The target is the flagella synthesis protein FlgN from Ectothiorhodospiraceae: MTMTAVEPAIVDALQRCSDCAQSVMAVLRRERALLDERDAEGLTALMPEKLEALSALEKAEQQRAEAAKALGYPAGPEGMQRLLKDHEQPELEAAWRALTDQLRTLQTTNEANGRLIHRSLEQTSEVLAILTGGGAGTPATYGSDGIQGSRVTAGQGGVGRSITRA

The starting binder is a 78-residue miniprotein: MSIKEELKKKLKKIEEFASKPKRDSPEWKEIKEFYKNFPAKLKSLSEEDAKDKEILLMALLIFGYYYGLDFFKEILKN

Predicted complex (target, then binder):
């Protein structure tokens, strides 16, 4: 029956979410630059950082959801909306709106990066075949040395070193 | 099982999962664990064809994209 102010746990969680969202934005901007440059080594180094940033944001969001549950509200955004309506704290509502705007910007940025990633995928026929479940029975013929050897027309036998050279 | 074959299986799961994400599922947790170990797996491929490294990088780029896509869709629910 504690009808106390919703303070520290949910306010702390919202702040952590905002901080984590800023880190994700920085990673997504670095990802975009590296994709534009086709910097494979840079992208490889970035991927663990991206997962770590997204995981931290996910954990911060879980903490916000747990704080809402501790006050008797559902975990999702609908529960947060009910919490804000019941508690009528302008500072808390402003923080939630700001975070929501950050997350929408992250969503849009992630989708823009996703379009670049998919464009690169379309240019790499072997990766596309793997992601689509391995095409029919028409394996591609590859040169033994090149990444771009995978763009050769369909051939026989598996992938990779199936071709012997002179 | 070779790293290339393991990667192909994880890529298939990522693509299937991305179309119908269930963030609490054991499959999603397994994929996240594989992704966390990516630097070590890429290092173990340093002696192999550059093509395998490219495939692995594309897989991780795709995974990271779908991870974000699923996460933002879920927490925004608009």
């Amino acid at each position: 029956m504690t009808m106390t102010a919703v303070e520290p746990a949910i306010v702390d969680a919202l702040q952590r979410c905002s901080d984590c969202a800023q880190s994700v934005m920085a990673v997504l901007r670095r990802e975009r630059a590296l994709l534009d440059e086709r910097d494979a080594e840079g992208l490889t180094a970035l991927m663990p950082e991206k997962l770590e940033a997204l995981s931290a944001l996910e954990k911060a969001e879980q903490q916000r959801a747990e704080a809402a549950k501790a006050l008797g509200y559902p975990a999702g955004p609908e529960g947060m909306q009910r919490l804000l309506k019941d508690h009528e704290q302008p500072e808390l509502e402003a923080a939630w709106r700001a975070l929501t705007d950050q997350l929408r910007t992250l969503q849009t940025t992630n989708e823009a990066n996703g379009r670049l990633i998919h464009r690169s995928l379309e240019q790499t026929s072997e990766v596309l075949a793997i992601l689509t479940g391995g095409g029919a029975g028409t394996p591609a013929t590859y040169g033994s040395d090149g990444i771009q050897g995978s763009r050769v027309t369909a051939g026989q036998g598996g992938v990779g070193r199936s071709i012997t050279r002179a | 099982m070779s790293i290339k074959e393991e990667l192909k299986k994880k890529l298939k799961k990522i693509e299937e999962f991305a179309s119908k994400p269930k963030r609490d599922s054991p499959e999603w947790k397994e994929i996240k664990e594989f992704y966390k170990n990516f630097p070590a797996k890429l290092k173990s491929l340093s002696e192999e064809d550059a093509k395998d490294k490219e495939i692995l990088l594309m897989a991780l780029l795709i995974f990271g994209y779908y991870y974000g896509l699923d996460f933002f869709k879920e927490i925004l629910k608009n």

The site is a mostly helical surface of FlgN, where leucines such as Leu43, Leu54, Leu103 and Leu121 mix with polar residues such as Glu58, Gln107 and Asn110. Every structure and outcome here comes from a prediction, and no binding was measured.

Each variant is compared with the baseline, the best design so far. Swapped residues always belong to the binder, and the residues they touch belong to the target.

## Along helix 3

The binder's Leu57 rests on the target's Ala40 and Leu43, Phe72 on Leu103, Leu106, Gln107 and Asn110, and Ile75 on Glu61 and Leu103. Do L57I, F72L and I75T bring stronger binding? No, predicted binding weakens.

Ile57 only grazes the target, Leu72 loses Asn110, and Thr75 loses Leu103. Thinner packing is the likely cause, though no single swap can be blamed.

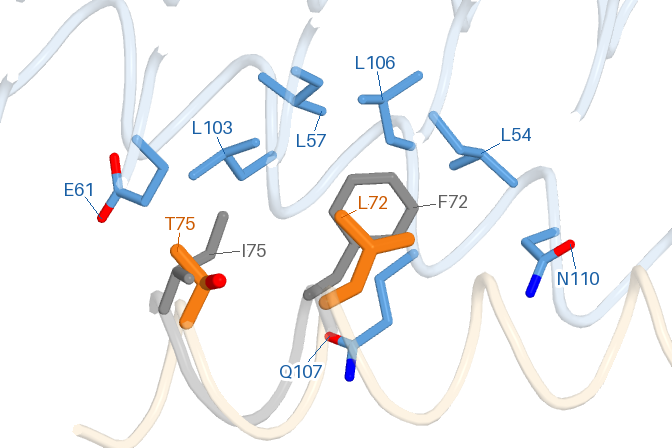
F72L and I75T near the target's Leu103 and Asn110, with old side chains gray, new ones orange and target residues blue. Dashes in these pictures mark polar contacts in a single prediction; the discussion ignores those that don't recur across predictions.

## Positions 62, 69 and 71

Ile62 contacts Leu121 and Leu131, Leu69 brushes Asn110 and Glu111, and Phe71 lies against the target's Leu57, Glu58 and Glu61. Do I62L, L69E and F71I sacrifice binding strength? No, predicted strength improves, and this becomes the baseline.

Leu62 now meets Ile117 and His118, while Ile71 trades Glu61 for Leu54. Better nonpolar fit may outweigh the like charges of the new Glu69 and the target's Glu111.

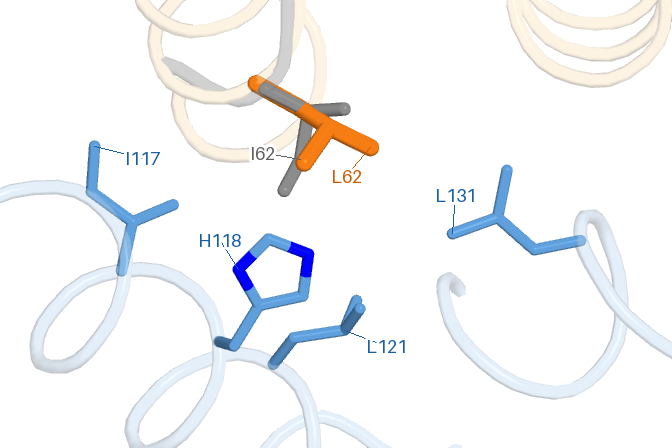
I62L among the target's Ile117, His118, Leu121 and Leu131.

## Two charged side chains

Lys36 just reaches Leu51, and Glu69 sits near the negative Glu111. Is the variant with K36G and E69Q an improvement? No, it is predicted to be on par, so the baseline stays.

Gly36 has no lasting contact, while Gln69 hydrogen-bonds to Asn110 and Glu111. Either these effects cancel or neither matters much.

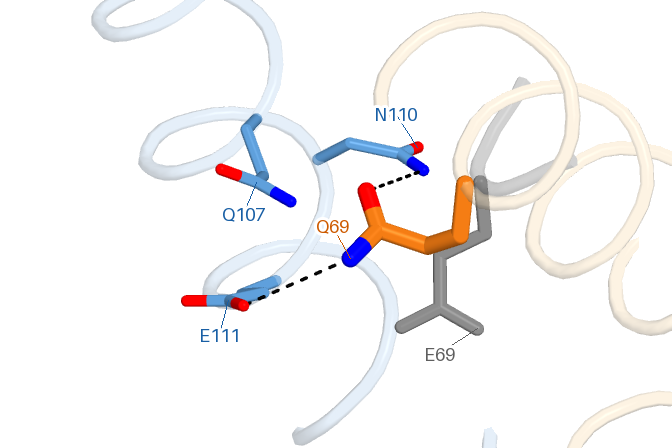
E69Q beside the target's Gln107, Asn110 and Glu111.

## Lys8 and Tyr65

Lys8 leans on Ile130. Tyr65 covers Asn110, Gly114 and His118, and makes a backbone hydrogen bond to Asn110. Is it true that K8F and Y65Q would impair recognition? No, modelled recognition stays steady, and the baseline is unchanged.

Phe8 finds no stable partner. Gln65 gives up His118 but keeps the backbone bond, suggesting the ring is dispensable.

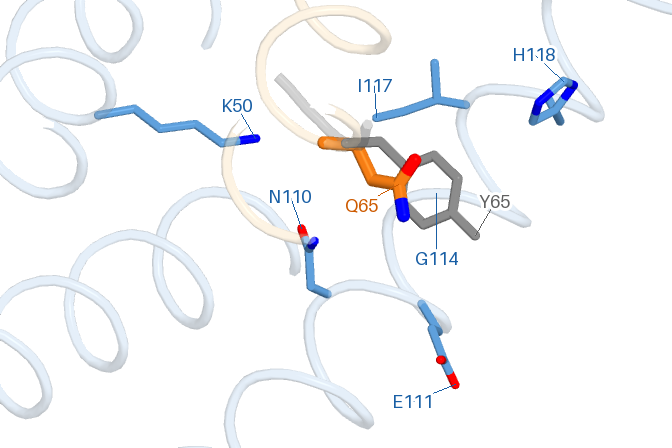
Y65Q near the target's Asn110, Gly114 and His118.

## The middle of helix 3

Met58 spans Ile117, Ser120, Leu121 and Val127, and Leu62 touches Ile117 and His118. So if I introduce M58N and L62I, does binding go down? No, it holds steady in the prediction, and neither swap is kept.

Asn58 hydrogen-bonds to Ser120 and Thr124, perhaps repaying the lost packing. Ile62 stays on nonpolar ground at Ile117 and Leu121.

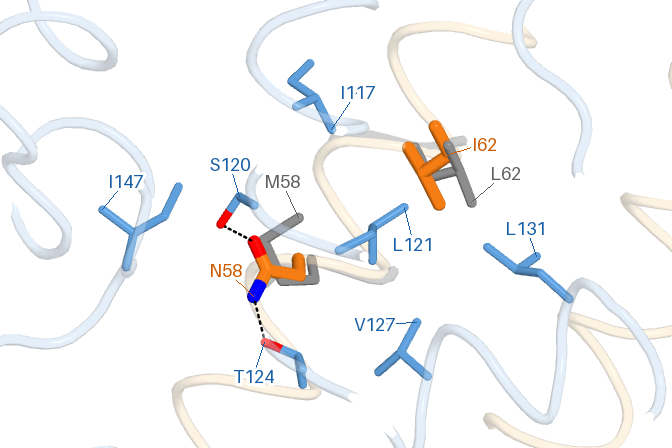
M58N and L62I with the target's Ile117, Ser120, Leu121 and Thr124.

## Pro39 and the C-terminus

Pro39 meets Pro48, Leu76 sits on Thr100, Leu103 and Arg104, and Lys77 skims the target's Pro77. Do P39A, L76R and K77E strengthen binding? No, computed binding matches the baseline, which stays.

Ala39 adds Met47, and Glu77 still only skims Pro77. Arg76 exchanges its packing for a hydrogen bond to Gln107, possibly an even trade.

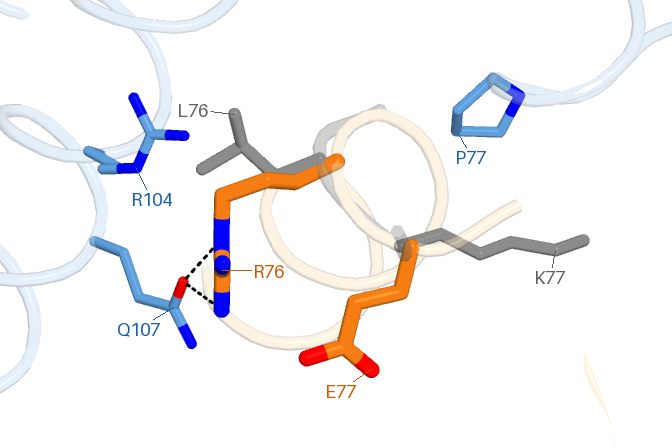
L76R and K77E near the target's Pro77, Arg104 and Gln107, with the old binder laid onto the new pose.

## A pair of leucines

The binder's Leu11 contacts Ile130 and Leu131, and its Leu57 contacts Ala40, Leu43 and Thr44. Do L11M and L57K cost binding strength? No, predicted strength is preserved, and the baseline holds.

Met11 keeps only Leu131. Lys57 leaves the leucine's patch for a salt bridge with Glu41, which may compensate.

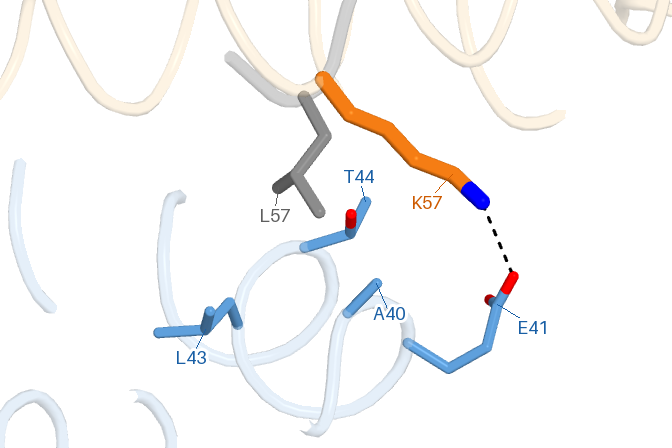
L57K with the target's Ala40, Glu41, Leu43 and Thr44.

## One larger, one smaller

Ala59 has no regular partner, while Tyr65 lies over Asn110, Gly114 and His118. Is the variant with A59L and Y65A an improvement? Yes, a predicted improvement, and it becomes the baseline.

Leu59 reaches Leu121, and Ala65 retains just the backbone bond to Asn110. The pose shifts, bringing the binder's Phe38 onto Met47 and its Lys32 onto Leu51. The pair may let the binder settle more snugly, but their contributions cannot be separated.

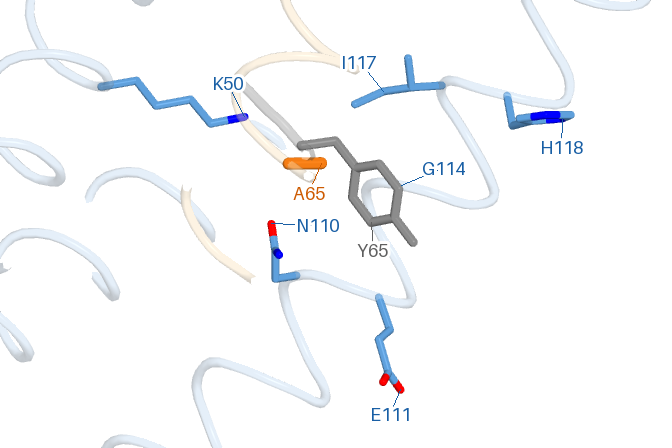
Y65A near the target's Asn110, Gly114 and His118.

## Positions 10, 57 and 64

Lys10 has no steady contact, Leu57 rests on Ala40, Leu43, Thr44 and Met47, and Gly64 grazes Lys50 and Leu54. Would K10R, L57V and G64I impair recognition? Yes, recognition is predicted to suffer, so they are dropped.

Arg10 stays out of contact, and Val57 loses Ala40 and Met47. Ile64 presses on Met47 and Lys50, while the binder's Tyr35 loses Met47. Both the shorter valine and crowding at 64 are plausible causes.

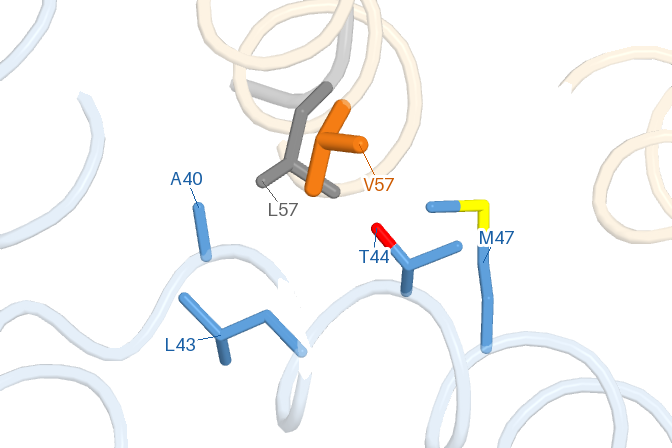
L57V against the target's Ala40, Leu43, Thr44 and Met47.

## Positions 64, 65 and 75

Gly64 lies near Lys50 and Leu54, Ala65 bonds to Asn110 through the backbone, and Ile75 nestles among the target's Leu57, Glu61, Trp96 and Leu103. If I introduce G64K, A65E and I75L, does binding go down? Yes, predicted binding drops sharply, and the baseline stays.

The variant has no reliable pose, so its contacts cannot be read. One guess is that long, charged side chains do not fit at 64 and 65.

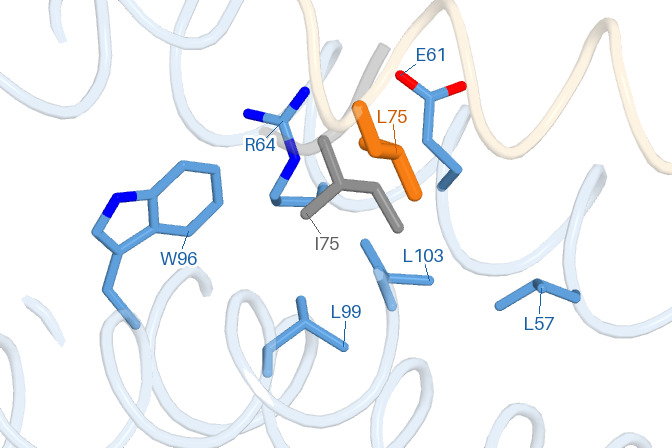
I75L with the target's Leu57, Glu61, Trp96 and Leu103.

## A ring at 57

Lys4 makes no lasting contact, and Leu57 covers Ala40, Leu43, Thr44 and Met47. Do K4L and L57F bring stronger binding? No, modelled binding weakens, and both are discarded.

Phe57 touches the same residues, Leu4 remains unengaged, and salt bridges even appear elsewhere. The contacts do not explain the loss.

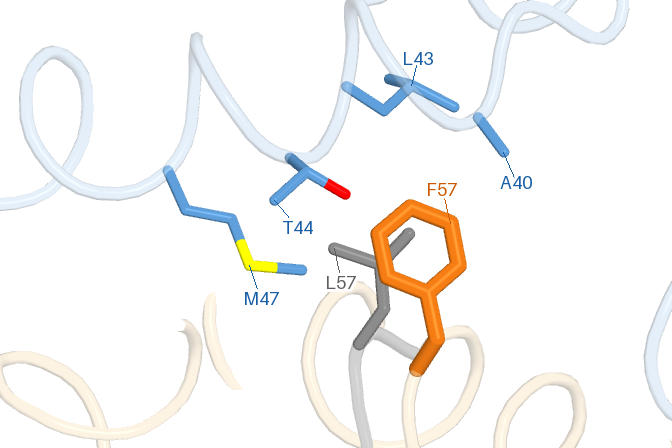
L57F against the target's Ala40, Leu43, Thr44 and Met47.

## Helix 1 and a loop

Neither Lys10, in helix 1, nor Leu45, in a loop, has a steady target contact. Do K10R and L45Y sacrifice binding strength? No, predicted strength improves, making this the baseline.

Neither new side chain engages the target. Met47 gains the binder's Leu61 and loses its Leu57, but this hardly explains the result. An indirect effect on the binder's shape is possible.

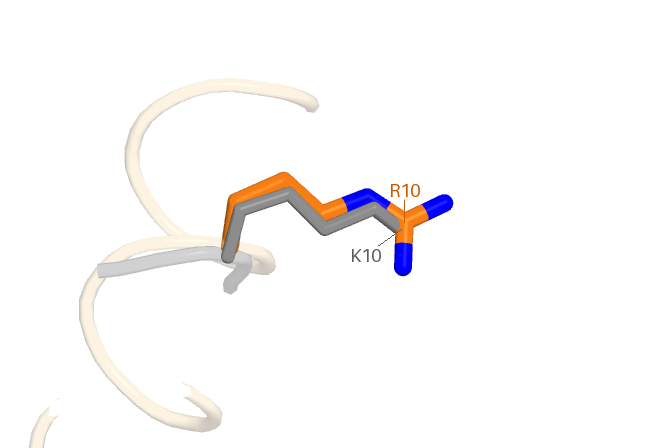
K10R, with no target residue close enough to be drawn.

## Positions 36, 55 and 66

Lys36 touches Leu51, Ile55 brushes Leu121 and Thr124, and Tyr66 lies on Tyr142 in a target loop. Is the variant with K36V, I55M and Y66V an improvement? No, it is computed to be on par, and is not kept.

Val36 retains Leu51, and Met55 extends to Thr124, Val127 and Leu128. Val66 loses Tyr142, which may offset that gain.

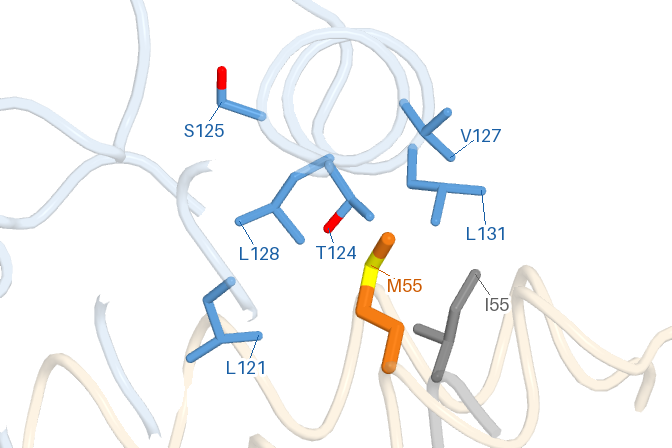
I55M near the target's Thr124, Val127 and Leu128.

## Neighbours at 54 and 55

Glu54 has no regular partner, and Ile55 only skims Leu121 and Thr124. Would E54D and I55Y impair recognition? No, predicted recognition stays steady, as does the baseline.

Asp54 makes only glancing contacts, while Tyr55 spreads over Leu121, Thr124 and Val127. Again, extra packing at 55 comes without a net benefit.

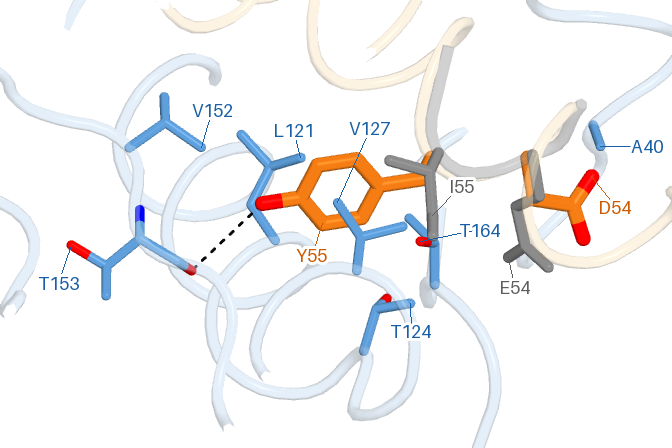
I55Y and E54D with target residues including Ala40, Leu121, Thr124 and Val127.

## Positions 59, 61 and 66

Leu59 grazes Leu121, Leu61 sits among Leu43, Met47 and Ile117, and Tyr66 meets Tyr142. If I introduce L59V, L61E and Y66F, does binding go down? Yes, predicted binding falls steeply, and the swaps are dropped.

The pose shifts: Val59 lands on Met47, Glu61 hydrogen-bonds to His118, and Phe66 loses contact. A charge suits the greasy pocket of Leu61 poorly, so L61E is the likeliest culprit, though it is not tested alone.

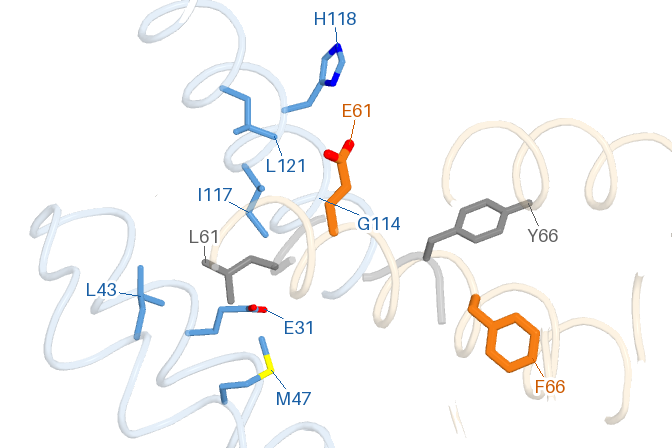
L61E and Y66F with the target's Leu43, Met47, Ile117 and His118.

## Two shorter side chains

Glu69 now hydrogen-bonds to Gln107, and Leu76 rests on Thr100, Leu103 and Arg104. Do E69D and L76V strengthen binding? No, expected binding matches the baseline, which stays.

Asp69 loses the bond and sits near the like-charged Glu111, while Val76 keeps Thr100 and Leu103. Both positions appear forgiving.

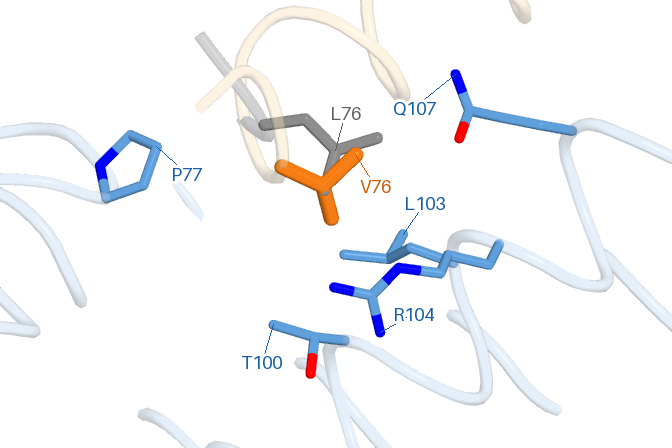
L76V near the target's Thr100, Leu103 and Arg104.

## Phe17 and Gly64

Phe17 has no stable target contact, and Gly64 lies just beside Lys50 and Leu54. Do F17I and G64I sacrifice binding strength? Yes, a great deal of predicted strength is lost, and neither is kept.

The binder adopts a different pose, with Ile17 still out of contact and Ile64 grazing Leu121, Ser125 and Val127. Bulk at 64 may obstruct the original fit, or losing Phe17 may disturb the binder's own fold.

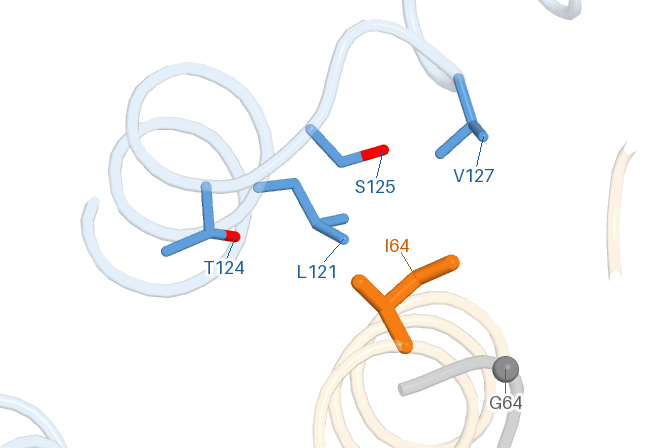
G64I near the target's Leu121, Ser125 and Val127, with the old binder laid onto the new pose.

## Revisiting 57 and 64

Leu57 contacts Ala40, Leu43 and Thr44, and Gly64 skims Lys50 and Leu54. Are L57V and G64I an improvement on this baseline? No, they are a predicted step backward, so it stays.

Val57 touches only Met47, and Ile64 again presses on Met47 and Lys50. Every variant replacing Gly64 fares worse, which suggests little room there, although each also carries another swap.

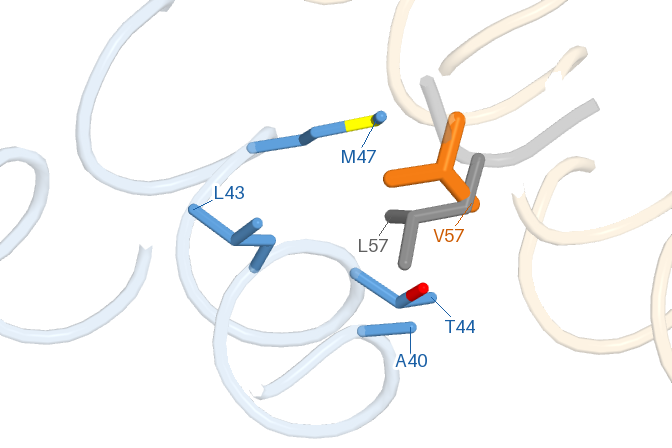
L57V with the target's Ala40, Leu43, Thr44 and Met47.

## What FlgN wants

The best design carries K10R, L45Y, A59L, I62L, Y65A, L69E and F71I. It is predicted to bind far better than the start, with a confidently modelled interface: MSIKEELKKRLKKIEEFASKPKRDSPEWKEIKEFYKNFPAKLKSYSEEDAKDKEILLMLLLLFGAYYGEDIFKEILKN

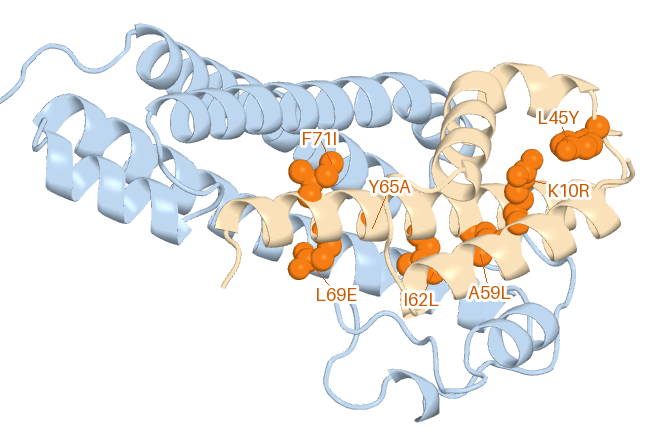
The final complex, with the target pale blue, the binder pale orange and side chains that differ from the start as orange spheres.

The predictions favor a largely nonpolar face on the binder's helix 3. Leu57 and Leu61 cover the patch around the target's Leu43, and Met58 and Leu62 meet its Ile117. The binder's Ile71, Phe72 and Ile75 fill the surface formed by the target's Leu54, Leu57, Leu103 and Leu106. From helix 2, the binder's Tyr35 and Phe38 lay their rings on the target's Met47.

Polar contacts complete the fit: the binder's Arg23 and Tyr67 both engage the target's Glu58, and a backbone bond from position 65, where alanine suffices, reaches its Asn110. Binder positions 55, 69 and 76 accept some variety, and polar side chains seem tolerable at 57 and 58 when they find a partner.

The predictions favor keeping glycine at 64, and avoiding a charge at 61, branched or aromatic replacements for Leu57, and trimming Phe72 and Ile75 together. Since every variant combines swaps, these preferences remain inferences.